The target was the iron transporter FeoA from Endozoicomonas: MTVTLGDLQTGEKAQVSAFKKAGSAYRRKLLAMGLTPGTCFTVCRVAPLGDPIQLQVRGFQLSLRRHEAAAVEVTRL

The starting minibinder was: PSREEVEELIKIQRFYIEFFRDQFRRKYRELRRRGLSDEQIVEEFAYFILDLYGNEYREIVREYREELIEELKKMLRELFAQ

Here is the predicted structure of the unmutated complex.
């Protein structure tokens, strides 16, 4: 089973491994937000309903919607 | 790599700068307060962004490094002039 960014909890650190084909509509947006394969990040906050998910990525904070996060395959660190 | 692929990476890098523009401006102001010049900051940020895409776009970044750096510097100078 592939772990996605959407599966992570507050405080977890992970590395982007790939993007799901089903989420390819968001690939350009995700890349443009700096979520490139190999990039490490920390989950800073997950809102009570699971959306949005707030990350710290290379010194920048960004928020993702649940469906965007589900398109990002990750490896837990 | 084709010209279309290079232009696509430039568009992606432009979106990155625009998406984080407020955070870049805050970081810029902090570095200026610490005594760095505009050009030092622009160069630091340009290489940071270039390296961010160096794995996913390896061939493009290797072959078009100078063009990409100049485009990134131009975008960052425009951002910090606002």
């Amino acid at each position: 089973m592939t772990v996605t960014l959407g599966d992570l909890q507050t405080g977890e650190k992970a590395q982007v491994s790939a993007f799901k084909k089903a989420g390819s509509a968001y690939r350009r947006k995700l890349l443009a937000m700096g979520l490139t394969p190999g990039t490490c990040f920390t989950v800073c906050r997950v809102a009570p309903l699971g959306d949005p998910i707030q990350l710290q990525v290379r010194g920048f904070q960004l928020s993702l919607r649940r469906h965007e996060a589900a398109a990002v395959e990750v490896t837990r660190l | 790599p084709s010209r279309e692929e290079v232009e696509e990476l430039i568009k992606i890098q432009r979106f990155y700068i625009e998406f984080f523009r407020d955070q870049f401006r805050r970081k810029y102001r902090e570095l200026r307060r610490r005594g760095l010049s505009d050009e030092q900051i622009v160069e630091e940020f340009a290489y940071f962004i270039l390296d961010l895409y160096g794995n996913e776009y390896r061939e493009i970044v290797r072959e078009y490094r100078e063009e990409l750096i100049e485009e990134l510097k131009k975008m960052l100078r425009e951002l910090f002039a606002q």

All structures here were computed, and every verdict on binding came from assessing those models rather than from measurement.

The first variant, p.Gln23Tyr in the binder's first helix, was predicted to bind worse than the starting template. Gln23 had rested against target Phe60 and hydrogen-bonded to the backbone of target Gln61. With tyrosine, the binder could not be placed reliably, perhaps because a rigid ring could not reproduce the amide's bond.

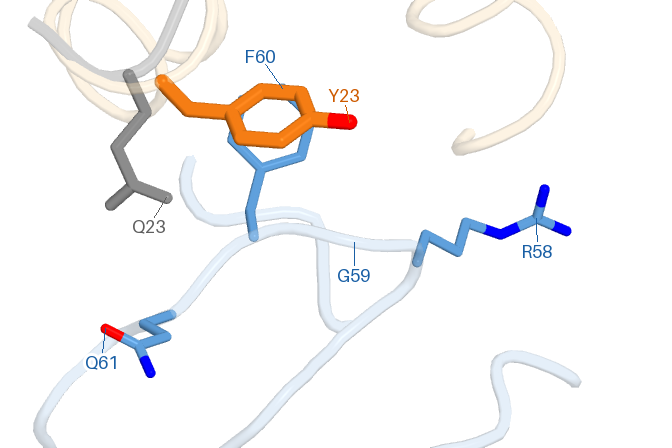
Mutation p.Gln23Tyr is overlaid on the template's pose, with the old side chain gray, the new one orange, and target Arg58 to Gln61 blue. Here and below, any dashes link polar atoms that lie close in one sampled model; the text follows the consensus of the predictions, so the two can differ.

Combining p.Gln23Tyr with p.Tyr53Leu also reduced predicted binding. Tyr53, in the binder's second helix, had touched target Leu31 and Thr36 and hydrogen-bonded to the Leu31 backbone, which a leucine side chain cannot do. No dependable pose emerged, and leucine's share of the loss remained unclear.

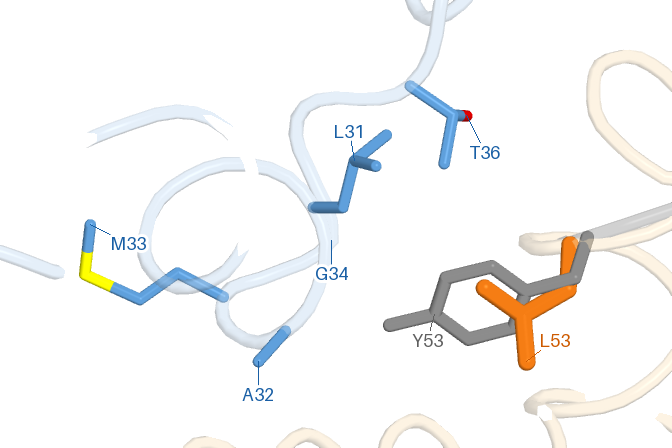
Mutation p.Tyr53Leu is overlaid on the template's pose near target Leu31 and Thr36.

With p.Gln23Trp, the modelled interface deteriorated. The binder's placement was uncertain, but a second aromatic substitution suggested that extra surface beside target Phe60 could not replace glutamine's hydrogen bond.

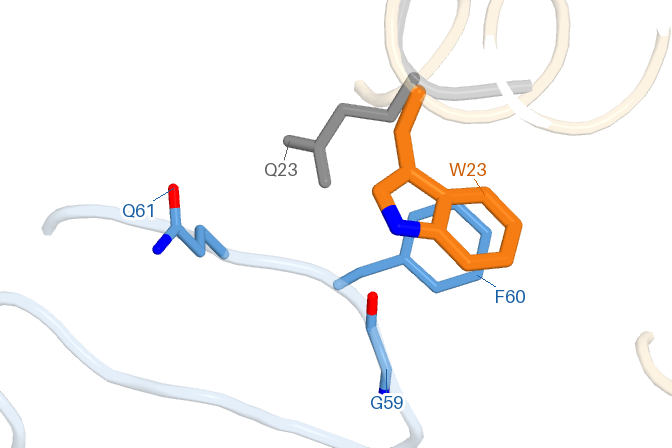
Mutation p.Gln23Trp is overlaid on the template's pose near target Phe60 and Gln61.

The mutation p.Tyr53Ile was predicted to impair binding. It gave no trustworthy pose. Isoleucine kept the position hydrophobic, but probably lacked the reach and hydroxyl needed to engage target Leu31.

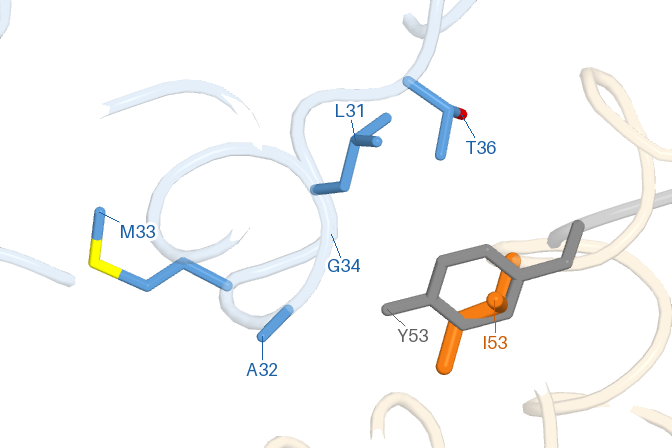
Mutation p.Tyr53Ile is overlaid on the template's pose near target Leu31 and Thr36.

Next door, p.Leu52Ile was predicted to improve binding, and this variant became the template. Like leucine, isoleucine lay against target Gly34 and Arg58, although a backbone hydrogen bond to target Thr36 was absent from this model. The contacts did not explain the gain.

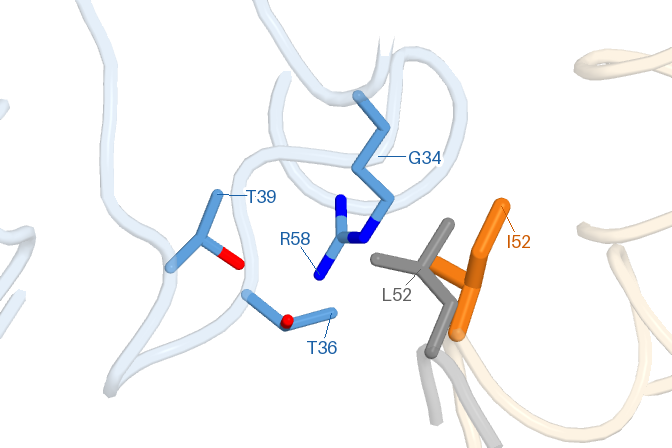
Mutation p.Leu52Ile appears with target Gly34, Thr36 and Arg58.

Predicted affinity decreased sharply with p.Tyr16Ala. The first-helix tyrosine had covered target Ala32, Met33 and Gly34, where a helix runs into a loop. A methyl group presumably left that surface bare, and the binder found no convincing position.

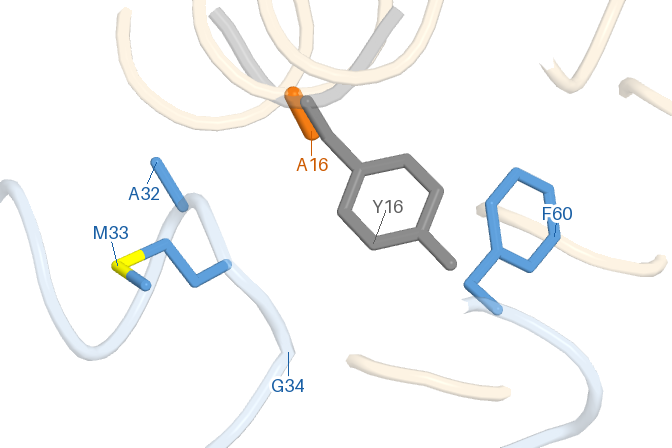
Mutation p.Tyr16Ala appears with target Ala32, Met33 and Gly34.

After p.Phe24Leu, predicted binding was essentially unchanged, and the template kept phenylalanine. Both side chains leaned on target Phe60, suggesting that this hydrophobic contact did not require an aromatic ring.

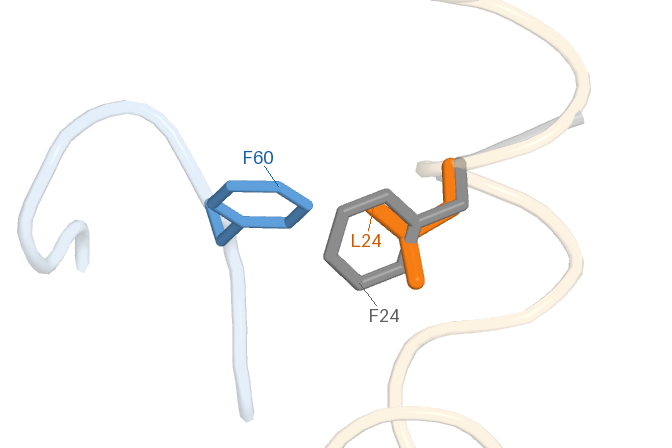
Mutation p.Phe24Leu is shown beside target Phe60.

The variant carrying p.Phe20Leu and p.Tyr57Glu was predicted to bind far worse. Binder Phe20 had nestled among target Met33, Phe60 and Leu62, while Tyr57, in a binder loop, had only grazed target Leu31. Either reduced hydrophobic packing or the new charge could have been responsible, and there was no reliable pose to consult.

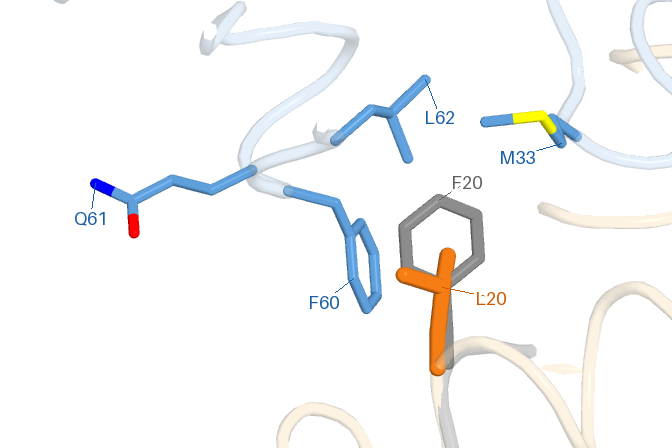
Mutation p.Phe20Leu is shown with target Met33, Phe60 and Leu62.

The modelled interface deteriorated severely with p.Glu8Trp. Glu8, early in the binder's first helix, had formed a salt bridge with target Arg28. Tryptophan removed the charge and left the docking uncertain, suggesting that this arginine needed an acidic partner.

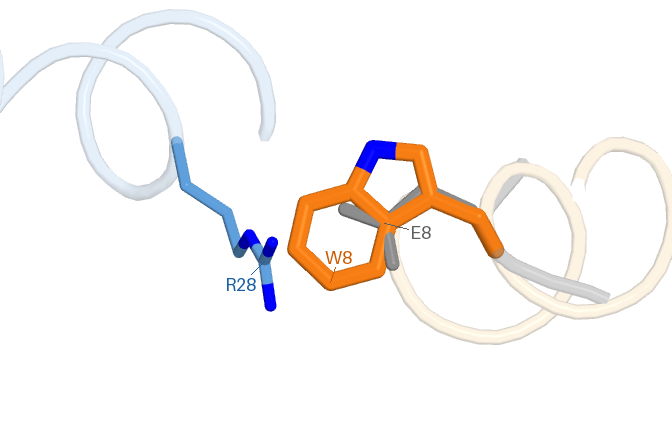
Mutation p.Glu8Trp is overlaid on the template's pose near target Arg28.

With p.Phe15Asp, predicted affinity increased greatly, and the mutation joined Ile52 in the template. Phenylalanine had rested on target Ala32, whereas aspartate formed a salt bridge with target Arg28. Binder Ile12 also gained contact with that arginine, while binder Tyr53 lost a hydrogen bond to the target's Ala32 backbone. Further charge pairing apparently outweighed what was given up.

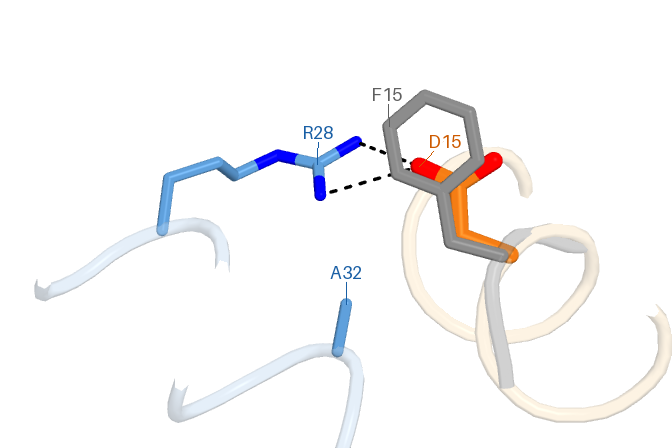
Mutation p.Phe15Asp appears with target Arg28 and Ala32.

Together, p.Phe19Asn and p.Phe20Met were predicted to improve binding, and both entered the template. Asn19 exchanged packing against target Met33 and Leu62 for a hydrogen bond to the backbone of target Ala32. Met20 kept only target Phe60 among its predecessor's partners. Elsewhere, binder Gln23 gained packing against target Gln61, and binder Lys27 lost its bond to the backbone of target Gly59. The new polar contact may have compensated for lost hydrophobic surface, but neither mutation was tested alone.

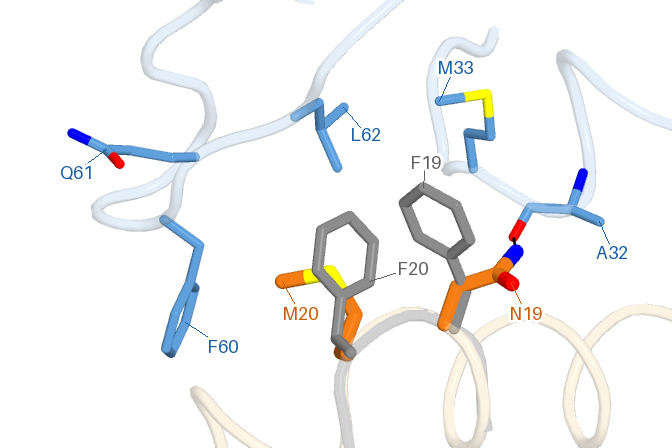
Mutations p.Phe19Asn and p.Phe20Met appear with target Ala32, Met33, Phe60 and Leu62.

Predicted binding was greatly reduced by p.Ile12Tyr. Isoleucine had fitted against target Arg28, Leu31 and Ala32. Tyrosine lost the Ala32 contact, and binder Glu8 and Asp15 both lost their salt bridges to Arg28. The larger ring probably disturbed the arginine's position between its acidic partners.

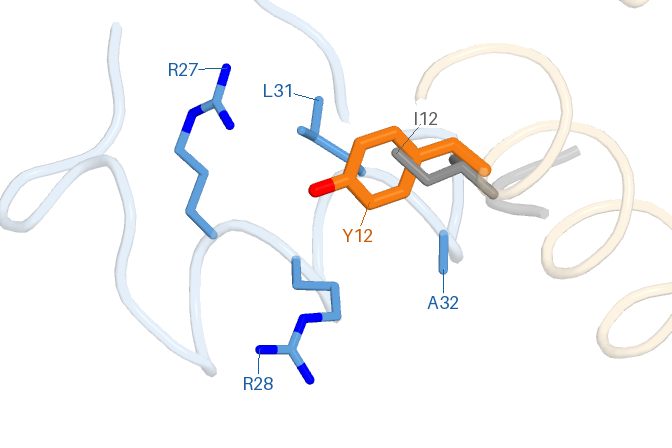
Mutation p.Ile12Tyr is shown with target Arg28, Leu31 and Ala32.

The pair p.Tyr53Ser and p.Asn55Ile was predicted to impair binding severely. Serine was probably too short to preserve tyrosine's contacts with target Leu31 and Thr36, whereas binder Asn55 had merely brushed target Pro37. With two mutations and no credible pose, however, the cause could not be isolated.

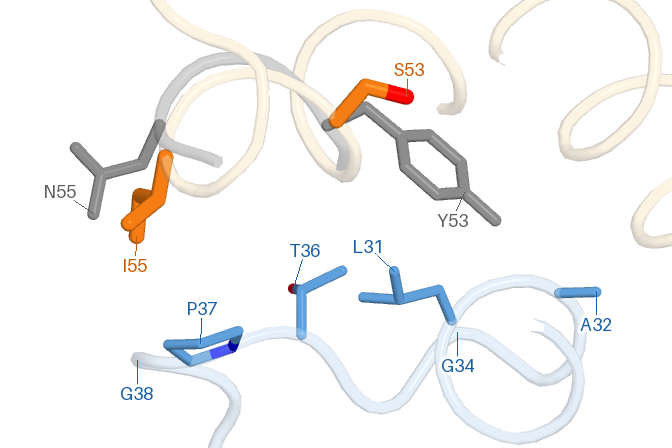
Mutations p.Tyr53Ser and p.Asn55Ile appear with target Leu31, Thr36 and Pro37.

Introducing p.Asn19His with p.Phe48Ser left predicted binding about the same, and neither was retained. Histidine traded the hydrogen bond to target Ala32 for contact with target Met33. Serine, in the second helix, gave up phenylalanine's packing against target Arg58 and Phe60. Meanwhile, binder Tyr16 gained a backbone-to-backbone bond with target Ala32, and binder Met20 reached target Leu62, so gains and losses may have cancelled.

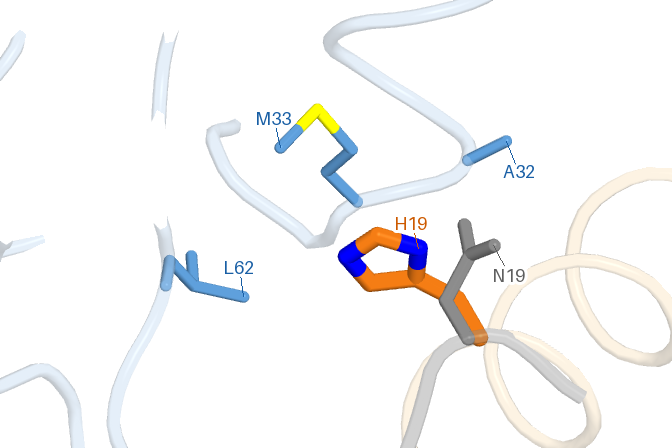
Mutation p.Asn19His is shown with target Ala32, Met33 and Leu62.

Predicted affinity decreased steeply with p.Gln23Val and p.Lys27Met. Both new side chains lay against target Phe60, which lysine had scarcely reached, and binder Asn55 gained a bond to the backbone of target Pro37. Valine, however, lost glutamine's packing and hydrogen bond with target Gln61. That loss was consistent with the earlier results at position 23, though methionine may have contributed.

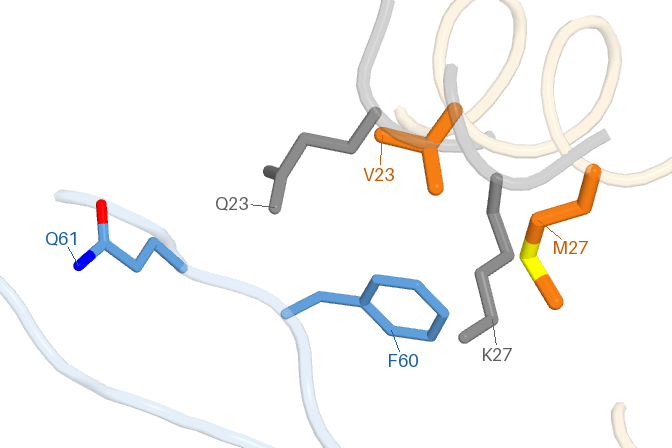
Mutations p.Gln23Val and p.Lys27Met appear with target Phe60 and Gln61.

A variant with p.Lys27Thr and p.Phe48Gln was predicted to bind much worse. Neither new residue held a stable target contact, so Phe48's packing against target Arg58 and Phe60 disappeared. Binder Gln23 also let go of target Gln61, and binder Ile12 of target Ala32. New contacts from binder Met20, Ile52 and Asn55 evidently did not compensate. Since serine at position 48 had been tolerated in another pairing, these indirect losses may have mattered more than the missing ring.

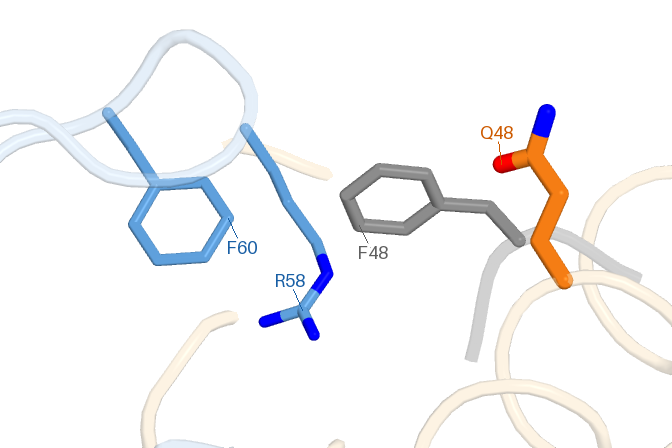
Mutation p.Phe48Gln is shown with target Arg58 and Phe60.

The mutation p.Phe24Trp reduced predicted binding. Tryptophan still met target Phe60, binder Met20 added contacts with target Met33 and Leu62, and binder Lys27 regained its bond to target Gly59. These contacts offered no explanation for the decline.

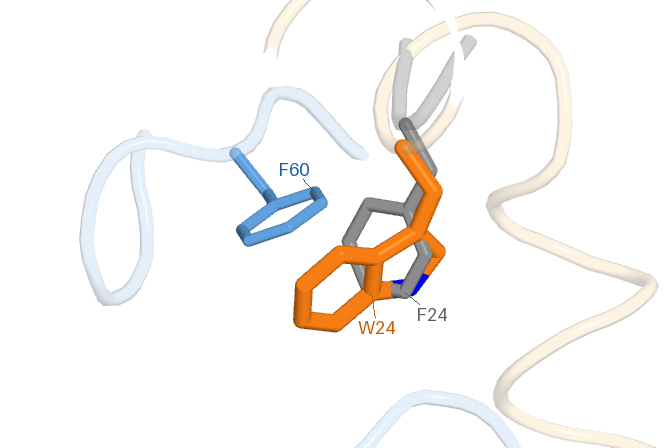
Mutation p.Phe24Trp appears beside target Phe60.

With p.Tyr53Ala, the modelled interface deteriorated greatly. Alanine lost the packing and hydrogen bond with target Leu31 and hardly reached target Thr36. Binder Glu56 also lost contact with target Pro37, although binder Lys11 gained one with target Arg28. This single mutation supported the inference that tyrosine's ring and hydroxyl suited the site.

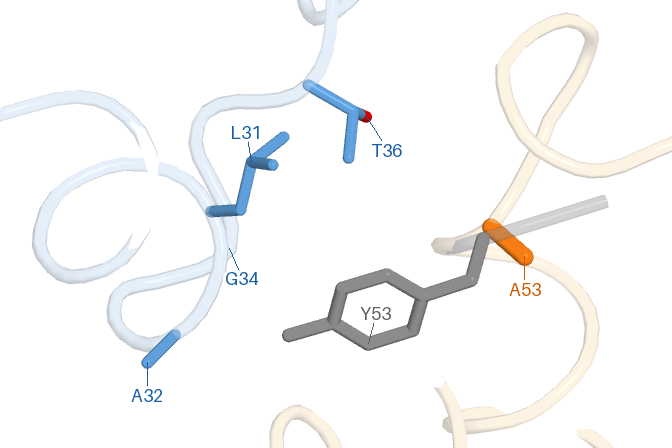
Mutation p.Tyr53Ala is shown with target Leu31 and Thr36.

The best design overall, predicted to bind far better than the start, carried p.Phe15Asp, p.Phe19Asn, p.Phe20Met and p.Leu52Ile: PSREEVEELIKIQRDYIENMRDQFRRKYRELRRRGLSDEQIVEEFAYFILDIYGNEYREIVREYREELIEELKKMLRELFAQ

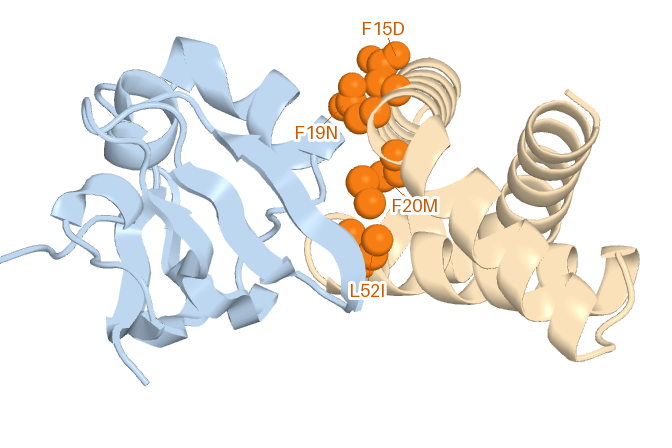
The whole complex is shown with the target pale blue, the binder pale orange, and side chains differing from the start as orange spheres.

The predictions favored a binder that met the target's arginines with acids. In the confidently modelled final interface, binder Glu8 and Asp15 paired with target Arg28, with a compact, hydrophobic Ile12 between them, and binder Glu56 paired with target Arg27. They also favored side chains able to hydrogen-bond to the target's backbone: binder Tyr53 to Leu31, Gln23 to Gln61 and, less strictly, Asn19 to Ala32.

Packing completed the interface. Binder Tyr16 covered target Ala32 to Gly34, and binder Ile52 lay against target Gly34 and Arg58, with its backbone bond to target Thr36 present again. Binder Met20, Phe24 and Phe48 gathered around target Phe60, where leucine served about equally at position 24. The predictions argued against large aromatics at binder positions 8, 12 and 23, tryptophan at 24, and smaller replacements for Tyr16 or Tyr53.